# A helical minibinder against a TlpA family disulfide reductase

A surface of loops and short helical stretches poses a mixed chemical problem: a partner has to cover nonpolar side chains without leaving nearby polar groups cut off from water and unpaired. The site on the TlpA family protein disulfide reductase from Undibacterium was of this kind, with tryptophan, methionine, valine and alanine lying among charged residues. Every structure and binding outcome described here was computed, and none was measured.

Target sequence: MTIFSDIQRTAIASLLLLSFAKAYAIEKGQIAPDFSLPSQSKQIKLSDYRGKVVYLDFWASWCAPCKKSFPWMNALEAKNAAKGLRVIAINVDAKTEDSQIFLNKVPAQFAIAFDNKGLTATQYQVAAMPSSVLIDKDGKIIAIHKGFNEESAKTIEAEIDAALAK

Starting binder sequence: QEHLSPDEIIKIFEKLKEQIKDEEVKKEIEKLIEKAKENKNNPQFQFIAGNAIELLKDYFKKQ

Backbone model:
């Protein structure tokens, strides 16, 4: 019993230490790091979105919870695009065919950008998927969200409504 | 600070997986471990490992 408990605690502590080893690149109140990434049609450059509220999502084809967020993001942009919201979903799959398999099954009606080397996701301190960043009309980070569920969806919607009203 | 290699990280995940009693959680961690093995030598590894870490933390926090 004691030996099993000590091994479990050591393994969990090691996992927690891995979580704390990351470099810090973003926080609320800062200007969001710019990027220019390929998409299905043209380059997507974040700085072109000044004047818009941007919901920036990070996802991968192997991310089971990401399947739940895509229909919600479709509805989010459909409801708010005329008010100035844009959804950009950044994919980190190293192989484009993996993301295409996902997109064939889970259609996106918002912008998809490809970060095949993971450099943008790393700059944004993404540790796990899904992760998202809300960026206001001036390009300032106003919220950072890790994971996705029904509770976080409601919180994000309220934050977007507030950001659009400014 | 010392960094664990991808192989060492995967071994930790395999050990923790064997302690999981919930079959659906065990199956989910198995899928992440397999994807991590396929990506040991590219930047995607860190994100796959991150999801595995979060899944394991959530499971064992509830035990």
């Amino acid at each position: 019993m004691t030996i099993f408990s000590d091994i479990q605690r050591t393994a969990i502590a090691s996992l927690l230490l891995l979580s704390f080893a990351k470099a810090y690149a973003i926080e609320k109140g800062q200007i969001a790091p710019d990027f220019s990434l390929p998409s299905q049609s043209k380059q997507i450059k974040l700085s072109d979105y000044r004047g818009k509220v941007v919901y920036l999502d990070f996802w991968a084809s192997w991310c089971a919870p990401c399947k739940k967020s895509f229909p919600w993001m479709n509805a989010l942009e459909a409801k708010n695009a005329a008010k100035g919201l844009r959804v950009i979903a950044i994919n980190v799959d190293a192989k484009t065919e993996d993301s295409q398999i996902f997109l064939n099954k889970v259609p996106a009606q918002f912008a998809i950008a490809f970060d095949n080397k993971g450099l943008t996701a790393t700059q944004y301190q993404v540790a796990a998927m899904p992760s998202s960043v809300l960026i206001d009309k001036d390009g300032k980070i106003i919220a950072i969200h890790k994971g996705f569920n029904e509770e976080s969806a409601k919180t994000i919607e309220a934050e977007i409504d507030a950001a659009l009203a400014k | 600070q010392e960094h664990l290699s991808p192989d060492e990280i995967i071994k930790i995940f395999e050990k923790l997986k064997e302690q999981i009693k919930d079959e659906e959680v065990k199956k989910e961690i198995e899928k992440l471990i397999e994807k991590a093995k396929e990506n040991k030598n590219n930047p995607q590894f860190q994100f796959i490992a991150g999801n595995a870490i979060e899944l394991l933390k959530d499971y064992f926090k509830k035990q």

In the starting model, helix 3 of the 63-residue binder brought Q44, F47, I48 and N51 against target W62 and neighbouring loops. Helix 2 met the same tryptophan through L32 and K35, while helix 1 lay against the target's N-terminal segment. Each mutant was compared with the working design, the best sequence up to that point.

## Helix 3 and the contacts of helix 1

The first mutant, N51S/E54S, was predicted to weaken binding. Binder N51 had rested against target W62, A128 and M129 and formed a hydrogen bond with the M129 backbone. Serine kept that bond but lost the packing against M129, while position 54 grazed target A128 either way. The shorter side chain at 51 may have filled the site less well, and new contacts with the target's N-terminal segment did not compensate.

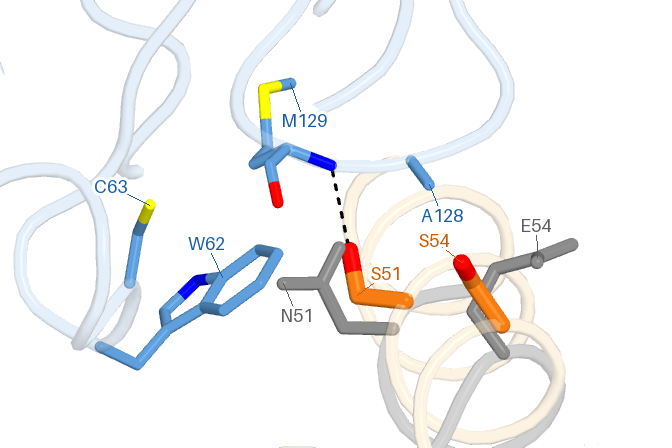
N51S/E54S is shown with old side chains in gray, new ones in orange, and target W62, C63, A128 and M129 in blue. Each close-up shows one of several predicted models, with close polar atoms joined by dashes; only those that persist from model to model count as bonds in the text.

N51K came out far behind in the prediction. The asparagine's contacts gave way to a complex that could not be modelled reliably. Lysine is longer and charged, and it plausibly could not match the amide's fit between target W62 and M129.

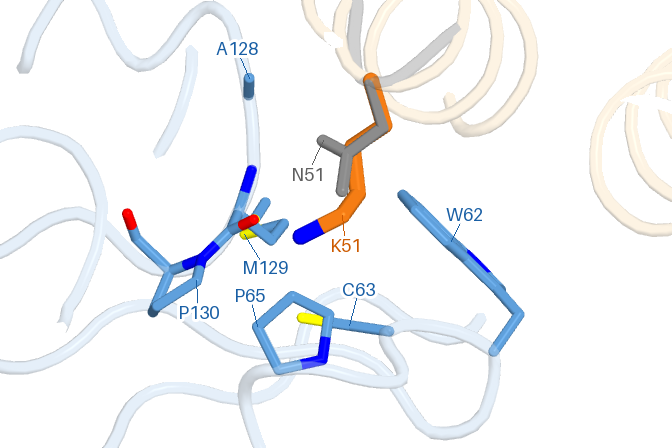
N51K is laid onto the earlier pose beside target W62, P65, A128 and M129.

P43K/F47Y/N51Q was expected to reduce affinity sharply. Binder P43 had touched target K117, and F47 had occupied a pocket lined by target W62, V92, G118, A121, V126 and M129. No dependable arrangement emerged for the mutant. Lengthening the amide at 51 was one possible cause, but its effect could not be separated from the other swaps.

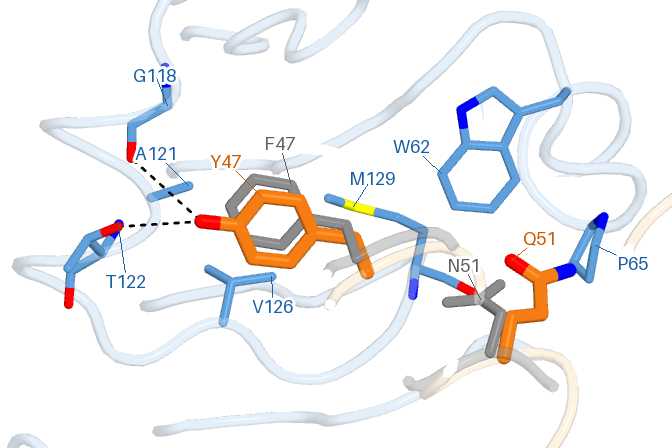
F47Y and N51Q appear among target W62, G118, A121, V126 and M129.

For L16F/F60S, the prediction was much weaker binding. L16 in binder helix 1 had leaned on target A11 and L15, whereas F60 in helix 3 had only skimmed Q8 and I12. The mutant's placement was too uncertain for contacts to explain the loss, although moving hydrophobic bulk may have disturbed the binder's own fold. The starting sequence remained the working design.

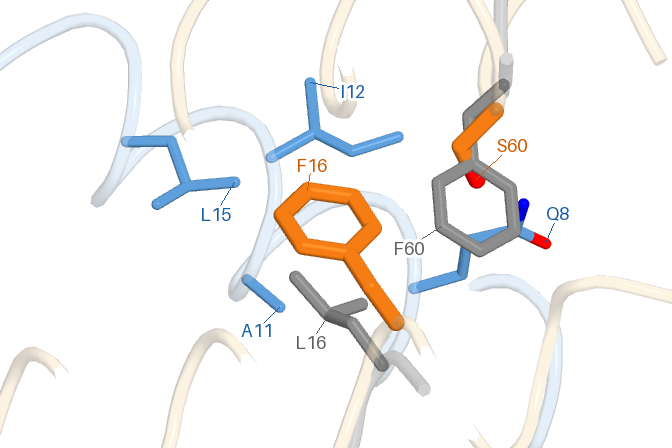
L16F/F60S is superimposed on the earlier pose near target Q8, A11, I12 and L15.

## The pocket at target V126 and its neighbouring loops

F47W was predicted to strengthen binding and entered the working design. The tryptophan retained the phenylalanine's pocket contacts, reached target A127 and formed a hydrogen bond with the backbone of V126. An indole offers both a broader nonpolar face and an NH donor, which probably suited a hydrophobic pocket with an available carbonyl. The gain came despite lost packing between binder L16, P43 and Q44 and target A11, K117 and W62, respectively.

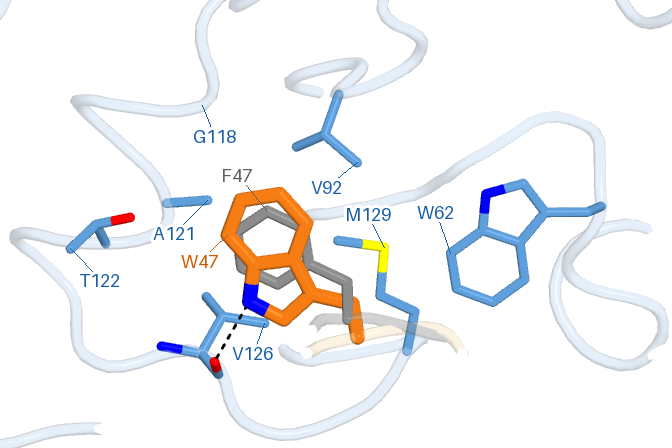
F47W is shown with target W62, V92, G118, A121, T122, V126 and M129.

N42K/K57A came out ahead in the prediction, and both swaps were carried forward. The new loop lysine brushed target A94, while alanine in helix 3 gave up a faint contact with target L16. The larger change was at binder Q44, which exchanged its hydrogen bond to target W62 for bonds to the V92 and N116 backbones and settled against A94. This rearrangement may have supplied the benefit, though neither swap could be credited alone.

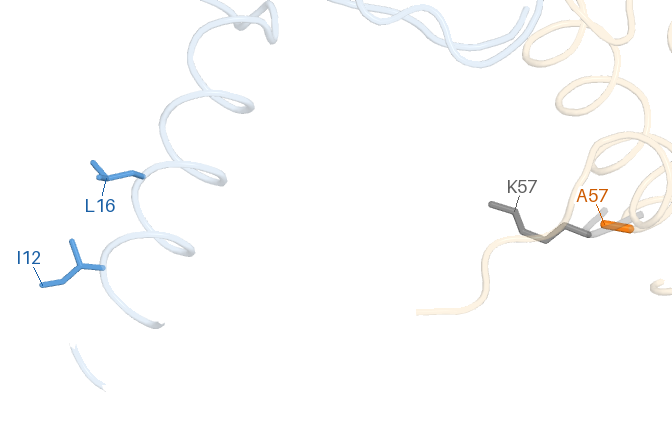
K57A is shown near target I12 and L16.

N39F/Q44R/N51D was predicted to weaken binding greatly. Binder N39 in helix 2 had only grazed target A94, but Q44 and N51 had both bonded to the target backbone, and the mutant had no trustworthy bound structure. A neutral amide can both donate and accept hydrogen bonds. Arginine and aspartate lack that versatility and are costly to bury, which may have contributed.

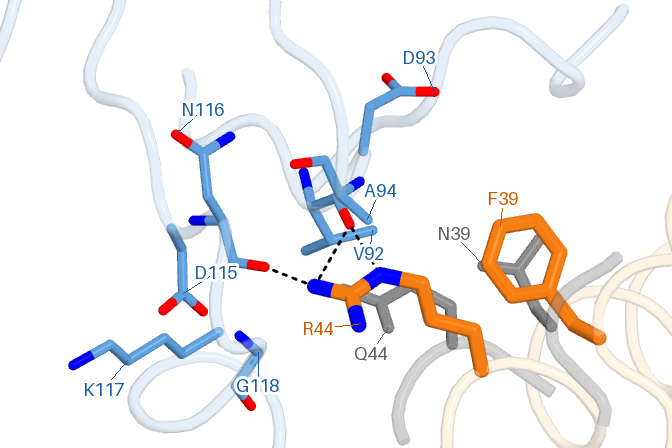
Q44R and N39F appear beside target V92, D93, A94 and N116.

## The rim of the interface

E8Q/K11E left predicted affinity about the same and was not kept. Neither helix 1 position had a lasting contact with the target before or after, consistent with their tolerance of altered charge. Elsewhere, binder K31 approached the similarly charged target K67 without an evident net penalty.

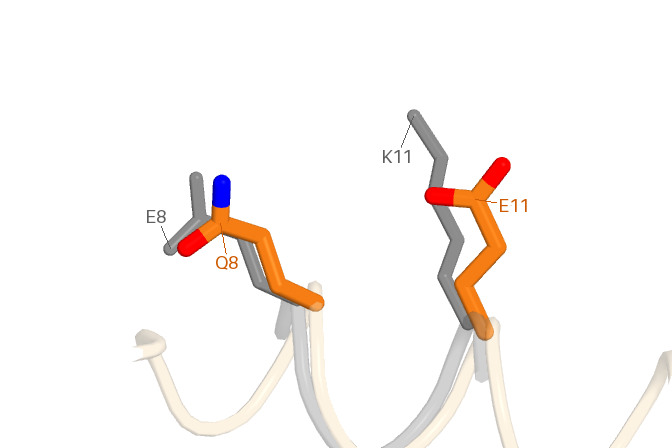
E8Q/K11E is shown with no target residue close enough to draw.

E2S/Q19K/N41D also came out level in the prediction. Binder loop positions 2 and 41 stayed free of the target, while lysine at 19 gave helix 1 a contact with target F4 that the working design lacked. That peripheral contact apparently added little, and the swaps were dropped.

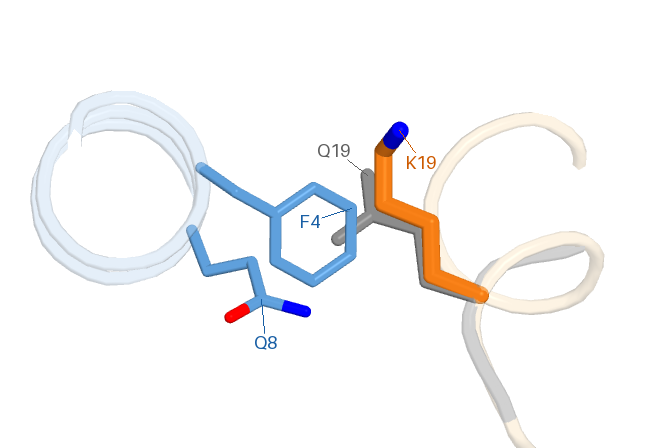
Q19K appears near target F4 and Q8, with the old binder laid onto the new pose.

With K31H, expected affinity was essentially unchanged. The helix 2 lysine had made no consistent target contact, whereas histidine lay against target W62. Touching this tryptophan from another position did not seem to be enough for a gain, and lysine stayed.

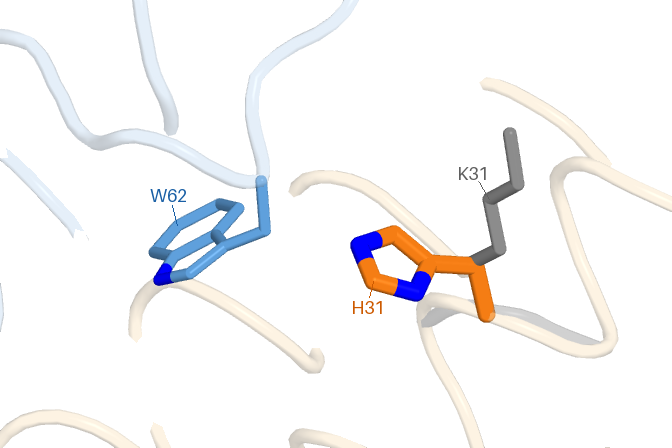
K31H is shown beside target W62, with the old binder superimposed on the new pose.

Q46K made no appreciable difference to predicted binding and was set aside. In the working design, this helix 3 glutamine only skimmed target T122, V126 and A127, and lysine remained just as loosely associated with T122 and A127. Although next to binder W47 in sequence, the position appeared to bear little load.

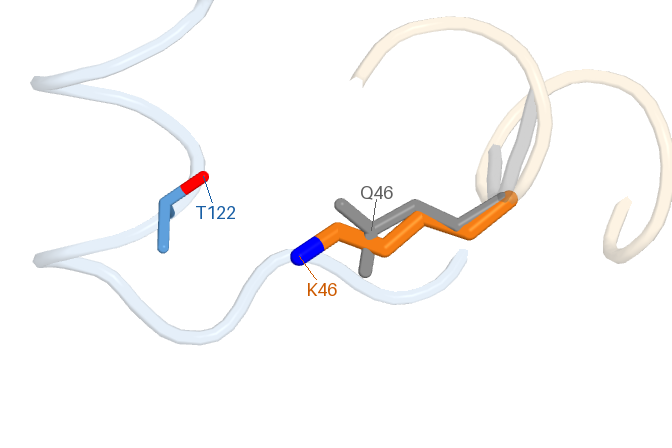
Q46K appears beside target T122, with the old binder placed on the new pose.

E54Y finished roughly even with the working design in the prediction. Tyrosine turned the glutamate's glancing contact with target A128 into closer packing. An alanine offers a ring little surface to cover, which may explain the lack of benefit, and E54 was retained.

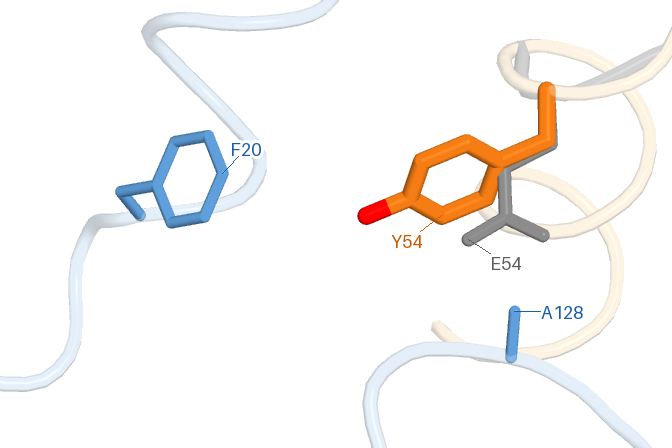
E54Y is shown with target F20 and A128, the old binder overlaid on the new pose.

## Around target W62 and A128

N39L/I48Y/N51W was expected to reduce affinity severely. Binder I48 and N51 had both pressed against target W62, with N39 at the margin near A94, and the mutant could not be placed with confidence. Large aromatic groups at 48 and 51 may have crowded the target tryptophan, and the amide that had bonded to the M129 backbone was gone.

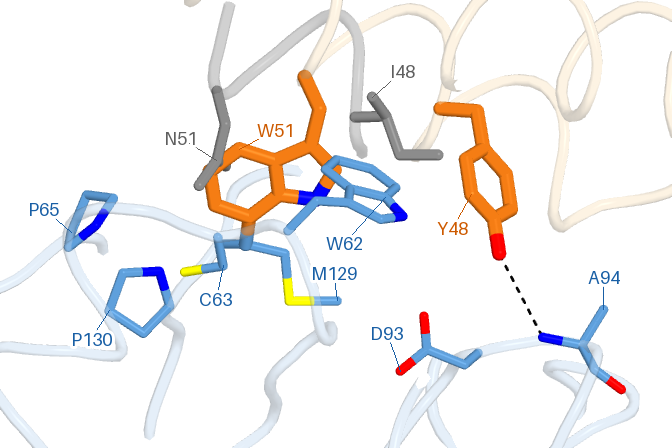
N51W and I48Y appear among target W62, P65, D93, A94 and M129.

The single swap L32T fell far behind in the prediction. Leucine had reached from helix 2 to target W62, and threonine made no stable target contact. Shorter, more polar and less favourable in a helix, threonine probably removed nonpolar cover from the indole and may also have loosened the binder's helix.

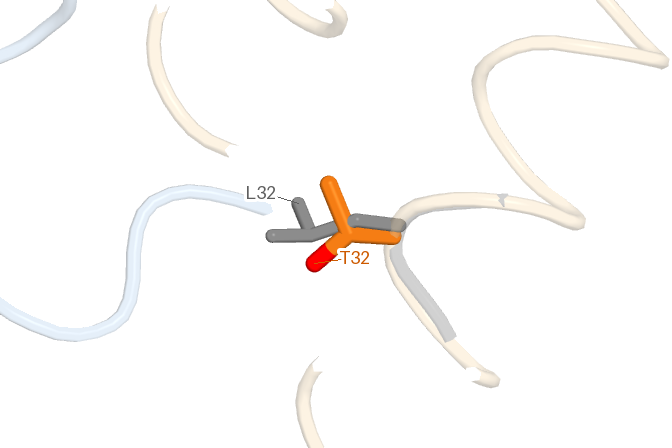
L32T is shown with the old binder laid onto the new pose and no target residue near enough to draw.

I29L/G50A/E54N was expected to enhance affinity and became the working design. Binder G50 had only brushed target A127 and A128, whereas alanine fitted against A128. Position 29 still made no lasting target contact, and position 54 stayed marginal. Elsewhere, binder E28 met target A64, and binder E38 drew near the like charge of target D98. A methyl group that filled a gap and steadied helix 3 was a plausible explanation, but no mutant isolated it.

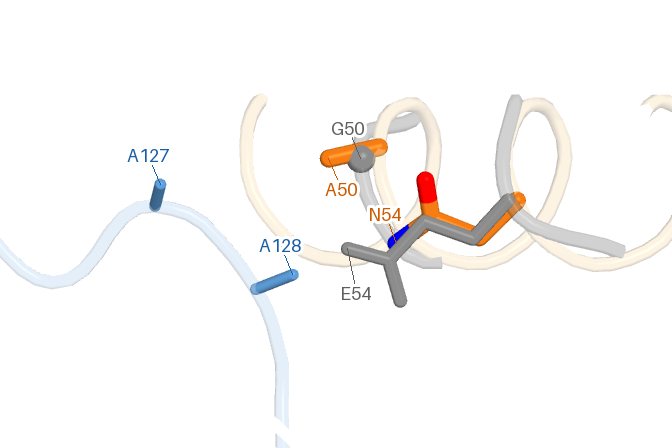
G50A and E54N appear beside target A127 and A128.

L32M/K42W/A50Y was predicted to weaken binding by a wide margin. Methionine preserved the contact with target W62, tryptophan lost the light touch on A94, and tyrosine lay against A127 instead of A128, which binder N51 now contacted. The ring at 50 may have been too large for so close an approach, although the contacts did not establish which swap was responsible.

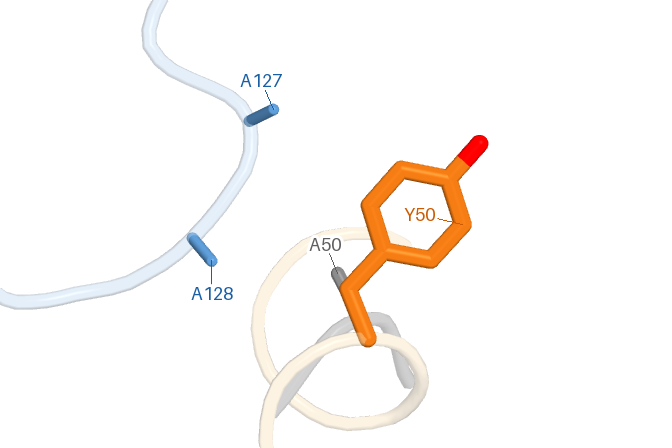
A50Y is shown with target A127 and A128.

K31L left expected affinity much as it was and was not adopted. In the working design, binder K31 by then touched target W62 and sat near the positive charge of target K67. Leucine kept the contact and removed the charge pairing, suggesting that any repulsion had been of little consequence.

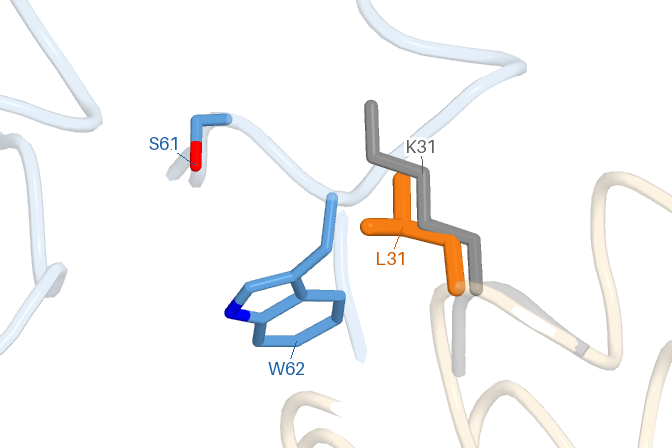
K31L appears beside target S61 and W62.

## The interface as a whole

The best design combined I29L/N42K/F47W/G50A/E54N/K57A. It came out far ahead of the starting sequence in the prediction, with a confidently modelled interface formed by helices 2 and 3.

Final binder sequence: QEHLSPDEIIKIFEKLKEQIKDEEVKKELEKLIEKAKENKNKPQFQWIAANAINLLADYFKKQ

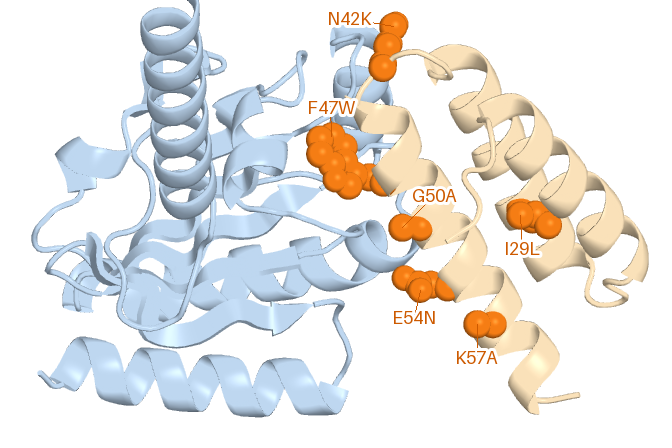
The final complex is shown with the target in pale blue, the binder in pale orange and side chains that differ from the start as orange spheres.

The predictions favored a binder that surrounded target W62 with nonpolar surface and paired with the backbone of nearby loops. Tryptophan at binder position 47 did both, and it was the only improvement traced to a single swap. Binder L32, I48 and K35 added cover around W62, with K35 also forming a salt bridge to target D98. Neutral amides suited binder positions 44 and 51, glutamine reaching the backbones of target V92 and N116, and asparagine that of M129. A small alanine at 50 fitted against target A128, though its support came only from combined swaps.

Changes of charge or added contacts at binder rim positions such as 19, 31, 46 and 54 offered little predicted gain. The clearest things to avoid were a short polar residue at 32 and replacement of N51, since every mutant that altered this asparagine fell behind. Less certainly, because the swaps came in groups, the predictions also disfavored arginine at 44, bulky rings at 48 and 50, and changing L16 and F60 together.